Antibody Fv designs against a cyanobacterial DUF2809 domain-containing protein

Target, a DUF2809 domain-containing protein from Cyanophyceae: MQLNIKVYRYWLYGSLIVIVPLGMATKFYRGWGEWWINDYAGGILYEILWMILVALAWPKLRLWKVAIAVFLFTSFLEILQLWHPPLLQALRSTLLGKLILGTTFVGWDFPHYAIGCGLGWLALYRLQKALTHS

Starting Fv, numbered sequentially along each chain: VH: QVQLQESGPGLVKPSETLSLTCSVSGASITYSDLIWIRQPAGKGLEWIGRFTEYVPPNYNPSLRSRVTMSVDTSKNQFSLKLTSVTAADTAVYYCARQLIPLPRSGREEYWGQGTLVTVSS VL: DIQMTQSPATLSASVGDRVSITCRASQSIGFGLAWYQQKPGKAPKLLIYKAHILASGVPSRFSGSGSGSEFTLTISSLQPDDFAIYYCQQEFTPPYTFGQGTKVEIK

Every structure and binding effect described here was computed, not measured.

1. Variant heavy Arg50Asn/Ser105Leu was predicted to be a severely compromised binder. Arg50 had formed a salt bridge with target Glu34, which neutral Asn cannot do, while Ser105 had only grazed the target. No reliable complex emerged, so the cause remained uncertain.

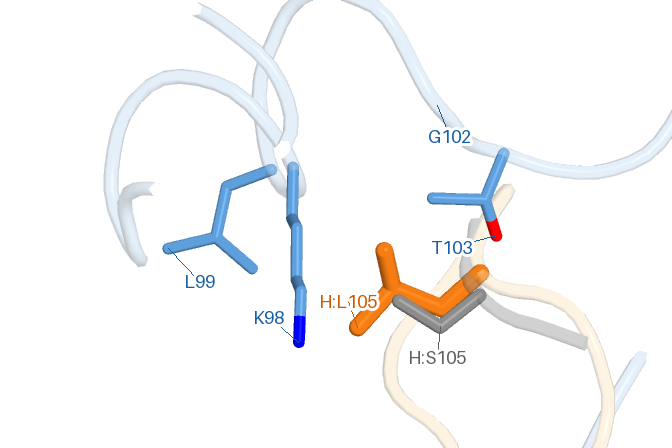
Heavy Ser105Leu near target Lys98, Leu99, Gly102 and Thr103, with the old side chain gray, the new one orange and target residues blue. In every panel, a dashed line is a polar contact in that particular model; the text counts only contacts that most of the models share.

2. With heavy Ile100Val/Pro101Lys, the modelled complex seemed more loosely bound. Val kept Ile's contacts with target Lys27 and Phe28, and Lys101 gained a salt bridge to target Asp39. However, light Lys50 stopped packing against that aspartate. The lysines may have competed, or removing proline may have loosened CDR-H3.

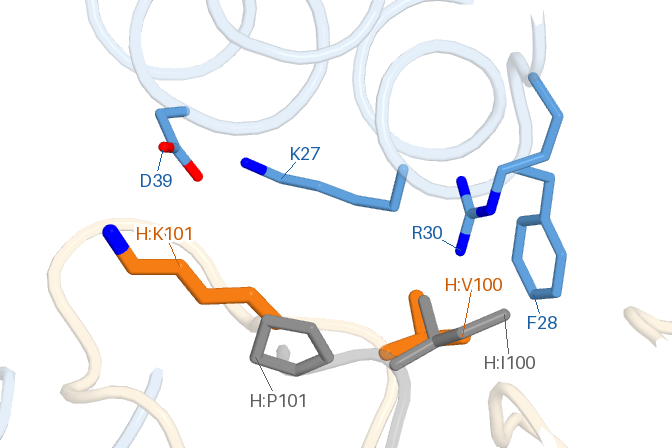
Heavy Ile100Val/Pro101Lys with target Lys27, Phe28, Arg30 and Asp39.

3. With light His52Ser/Tyr96His, the binder was predicted to hold the target about as firmly. Ser52 gave up a contact with target Trp108, and His96 lost Tyr's hydrogen bond to target Glu34. Neither interaction appeared essential, and the starting design remained the running best.

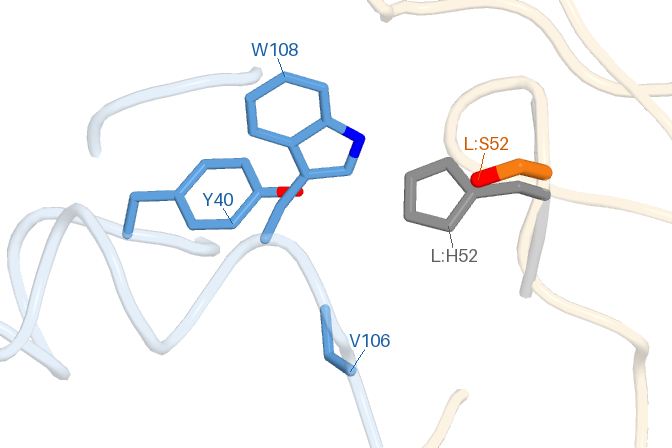
Light His52Ser near target Tyr40, Val106 and Trp108.

4. Variant heavy Asp33Trp/Ile100Tyr behaved as a far weaker binder in the prediction. Asp33 had paired with target Arg30, and Ile100 had rested against target Lys27 and Phe28. The edits removed a complementary charge and added bulk, but without a dependable pose neither could be singled out.

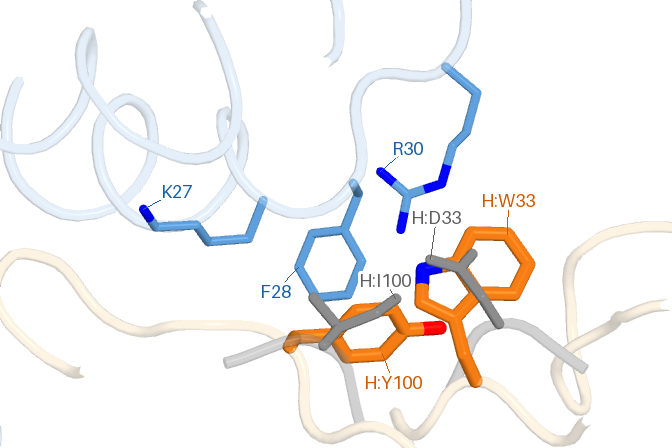
Heavy Asp33Trp/Ile100Tyr with target Lys27, Phe28 and Arg30.

5. With light Gly30Phe/Phe31Gln, the modelled complex seemed more tightly bound, and this became the running best. Gly30 had made no lasting contact, whereas Phe30 lay against target Trp35. Gln31 preserved its predecessor's contact with target Trp108 and added a hydrogen bond to it. Covering an additional aromatic surface plausibly helped, though the edits were not separated.

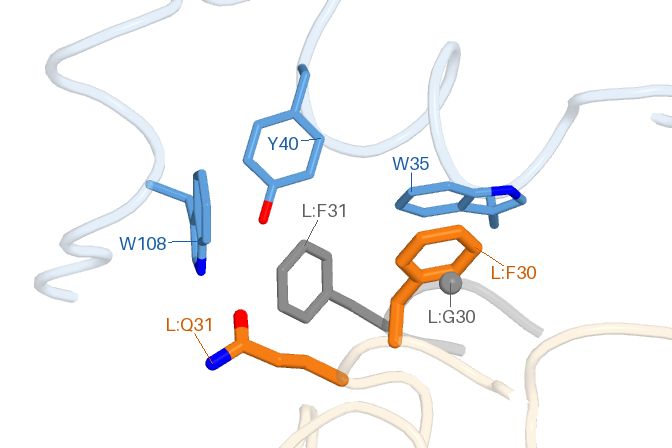
Light Gly30Phe/Phe31Gln with target Trp35, Tyr40 and Trp108.

6. With heavy Asn58Gln and light Phe92Asn, the binder was predicted to hold the target more firmly, and both edits were carried forward. The longer Gln58 reached the backbone of target Arg30, making a hydrogen bond that Asn had lacked. Phe92 had simply leaned on target Trp35. Asn92 retained that contact and hydrogen-bonded to both Trp35 and the backbone of target Gly33. Polar partners appeared to suit this loop's exposed backbone.

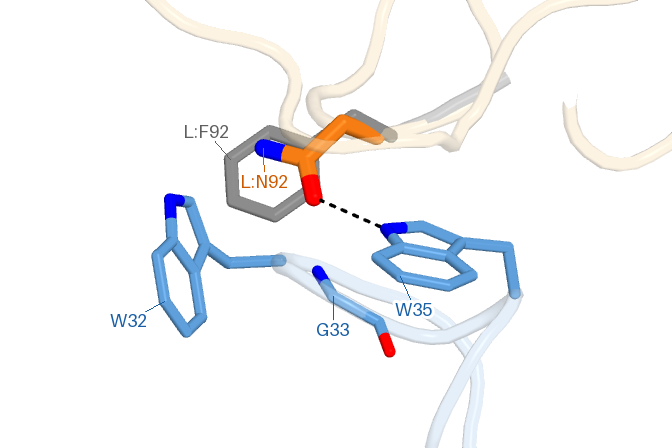
Light Phe92Asn with target Trp32, Gly33 and Trp35, the old binder superimposed on the new pose.

7. Variant light Gln31Phe/Asn92Val was predicted to be a badly compromised binder. Gln31 by now lay against target Trp35, whereas Phe31 contacted target Trp108 instead. Val92 still touched Trp35 but made none of Asn's hydrogen bonds, and light Phe30 lost contact with target Trp32. The grip on this loop seemed to need more than nonpolar contact.

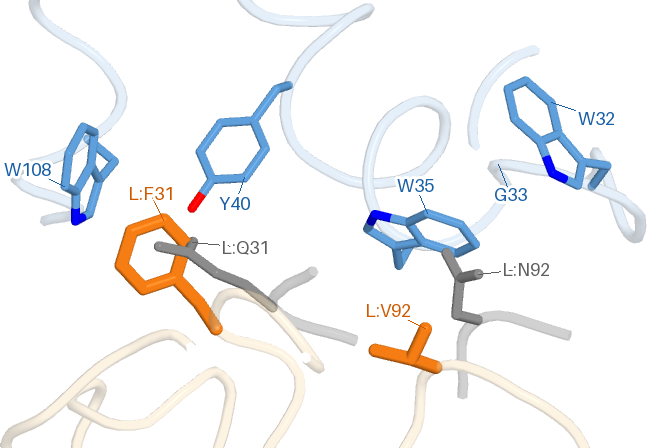
Light Gln31Phe/Asn92Val with target Trp32, Gly33, Trp35, Tyr40 and Trp108.

8. With heavy Leu102Gly/Arg104Pro, the computed complex seemed more loosely bound. Gly102 gained a backbone hydrogen bond to target Lys27 but gave up Leu's packing against target Leu95, Lys98 and Leu99. Pro104 stayed against target Tyr46 and Gly102, yet lost Arg's salt bridge to target Glu78 and its hydrogen bonds to the backbone of target Ile100, Leu101, Thr103 and Thr104. Proline has neither a charge nor a backbone NH to supply these.

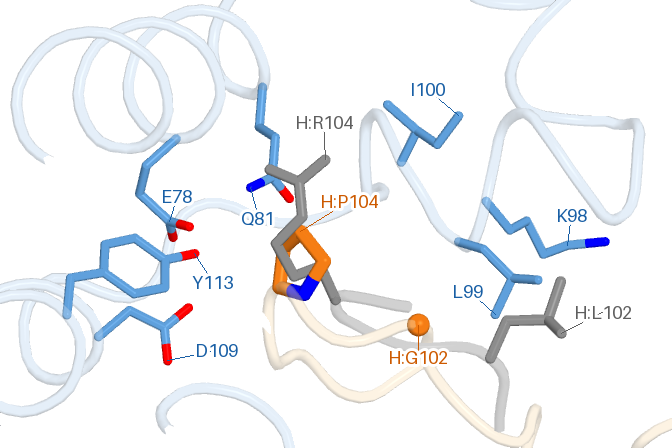
Heavy Leu102Gly/Arg104Pro with target Glu78, Gln81, Lys98, Leu99, Ile100, Asp109 and Tyr113.

9. With heavy Arg50Tyr/Leu102Trp, the binder was predicted to hold the target far less firmly. Tyr removed the charge that had paired with target Glu34, and Trp may have been too large for Leu's place beside target Leu95, Lys98 and Leu99. The pose was too uncertain to confirm either explanation.

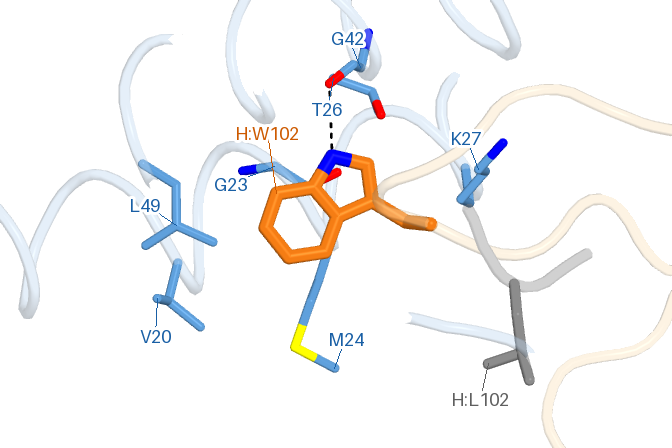
Heavy Leu102Trp with target Val20, Gly23, Met24, Thr26, Lys27, Gly42 and Leu49.

10. Variant light His52Phe/Asn92Val behaved as a weaker binder in the prediction. Phe52 only brushed target Trp108, and Val92 again lacked the hydrogen bonds to target Gly33 and Trp35. Since position 52 had earlier tolerated Ser, losing Asn92 was the likelier cause.

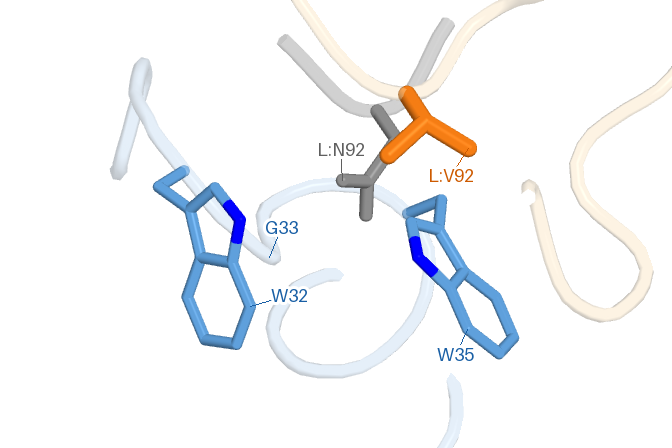
Light Asn92Val with target Trp32, Gly33 and Trp35.

11. With light Gln31Phe/Gly32Ser, the modelled complex seemed less tightly bound. Phe31 again traded target Trp35 for Trp108, while Ser32 met Trp35 more fully than Gly had. Light Asn92, though unedited, lost its hydrogen bonds to target Gly33, suggesting that added bulk in CDR-L1 disturbed the neighboring fit.

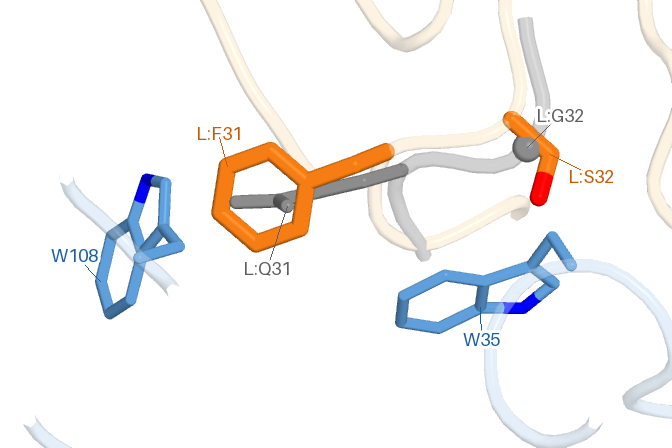
Light Gln31Phe/Gly32Ser with target Trp35 and Trp108.

12. With heavy Arg50Asp and light Tyr96His, the binder was predicted to hold the target less firmly. Asp50 made no stable contact, forfeiting the salt bridge to target Glu34, and His96 lost the hydrogen bond to that same glutamate. Heavy Thr52 also let go of target Arg30. Although Arg50 had sat near that like charge, its pairing with Glu34 apparently outweighed any repulsion.

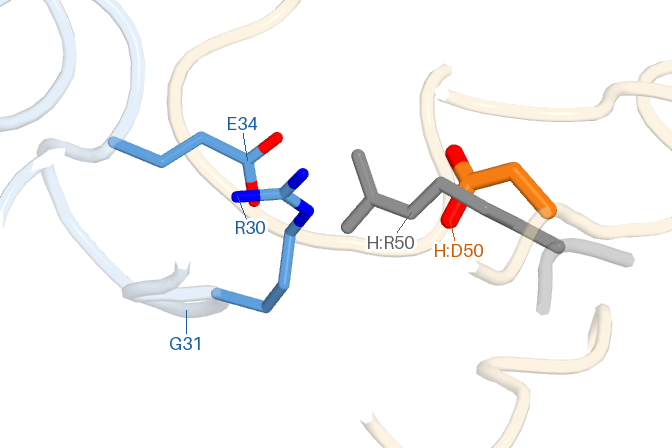
Heavy Arg50Asp with target Arg30, Gly31 and Glu34.

13. Variant heavy Asp33Glu with light Asn92Gly was predicted to be a much poorer binder. Glu33 preserved the salt bridge to target Arg30, although heavy Thr52 lost its contacts there. Gly92 scarcely reached target Trp35 and made no hydrogen bonds to it or to target Gly33. This fitted a need for Asn92, but the longer acid may also have cost something.

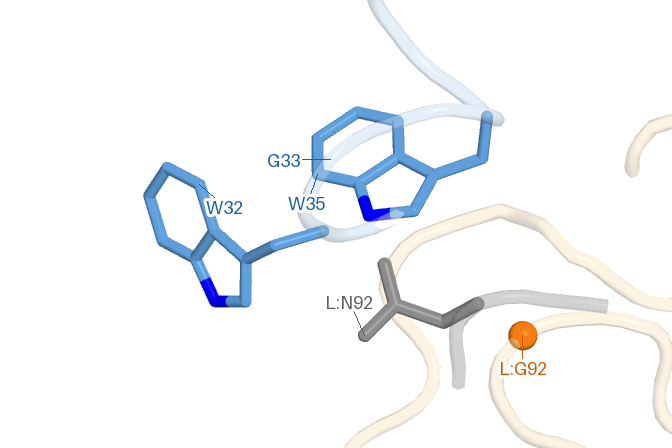
Light Asn92Gly with target Trp32, Gly33 and Trp35.

14. With light Gly32His/Tyr96His, the modelled complex seemed far more loosely bound. His32 pressed against target Trp35, but light Gln31 and Lys50 lost their contacts with it, and light Phe30 left target Trp32. His96 no longer reached target Glu34. As with Ser, a side chain at position 32 may have crowded its neighbors.

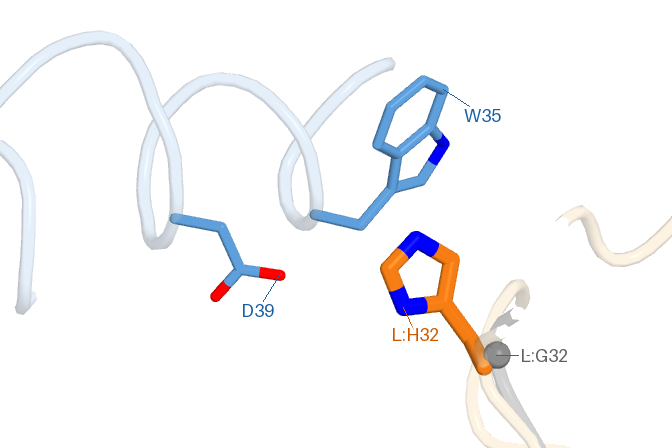
Light Gly32His with target Trp35 and Asp39, the old binder superimposed on the new pose.

15. With heavy Leu99Pro and light Tyr96His, the binder was predicted to hold the target more firmly, giving a new running best. Neither Leu nor Pro at heavy 99 made a lasting contact, and His96 gave up the hydrogen bond to target Glu34, so the edited residues' contacts did not explain the gain. Heavy Pro101 acquired a backbone hydrogen bond to target Lys27, hinting that the new proline favorably shaped CDR-H3.

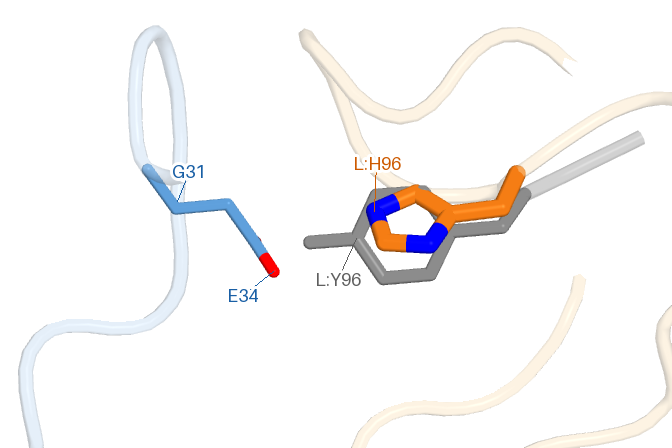
Light Tyr96His with target Gly31 and Glu34.

16. Variant heavy Glu53Leu/Tyr54Ile was predicted to bind about as well as the running best and was not kept. Leu53 lost Glu's marginal contact with target Phe28, while Ile54 took over Tyr's packing against that ring. A nonpolar side chain seemed sufficient at position 54.

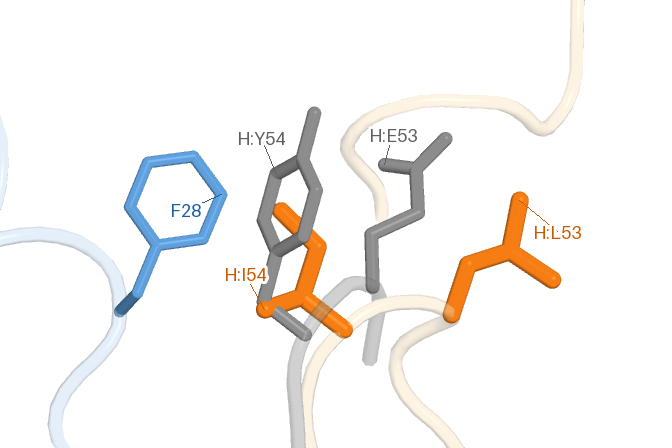
Heavy Glu53Leu/Tyr54Ile with target Phe28.

The best design overall was variant 15, carrying heavy Asn58Gln/Leu99Pro and light Gly30Phe/Phe31Gln/Phe92Asn/Tyr96His. It was predicted to bind far better than the starting design, with a confidently modelled interface.

Final Fv: VH: QVQLQESGPGLVKPSETLSLTCSVSGASITYSDLIWIRQPAGKGLEWIGRFTEYVPPQYNPSLRSRVTMSVDTSKNQFSLKLTSVTAADTAVYYCARQPIPLPRSGREEYWGQGTLVTVSS VL: DIQMTQSPATLSASVGDRVSITCRASQSIFQGLAWYQQKPGKAPKLLIYKAHILASGVPSRFSGSGSGSEFTLTISSLQPDDFAIYYCQQENTPPHTFGQGTKVEIK

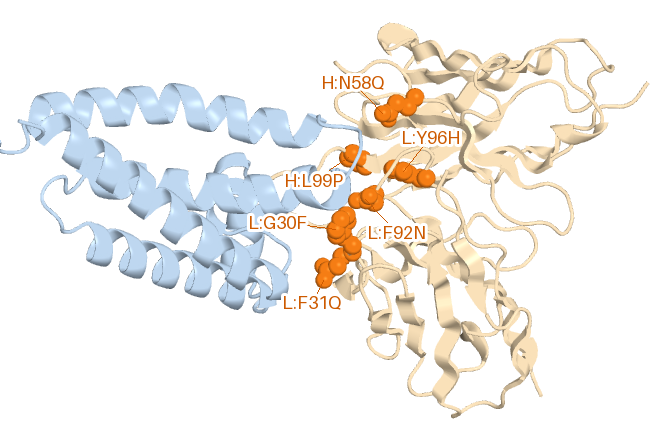
The whole final complex, with the target pale blue, the binder pale orange and side chains that differ from the start as orange spheres.

The predictions favored a binder that gripped two regions, though the paired edits left each residue's contribution an inference. Around target residues 30 to 35, they favored matched charges, with heavy Asp33 facing target Arg30 and heavy Arg50 facing target Glu34. Light Asn92 and heavy Gln58 supplied hydrogen bonds to the loop backbone, aromatic light Phe30 covered target Trp32 and Trp35, and polar light Gln31 lay against Trp35. In the second region, they favored a proline-rich CDR-H3, with aliphatic heavy Ile100 against target Lys27 and Phe28, heavy Leu102 against target Leu95, Lys98 and Leu99, and a long, positive heavy Arg104 reaching target Glu78 and nearby backbone.

Heavy 53 and 54 and light 52 and 96 appeared more tolerant. The changes to avoid, on these predictions, were replacing heavy Arg50 or light Asn92, enlarging light Gly32, restoring Phe at light 31, putting bulky aromatics at heavy 33, 100 or 102, and stripping the CDR-H3 tip of its leucine and arginine.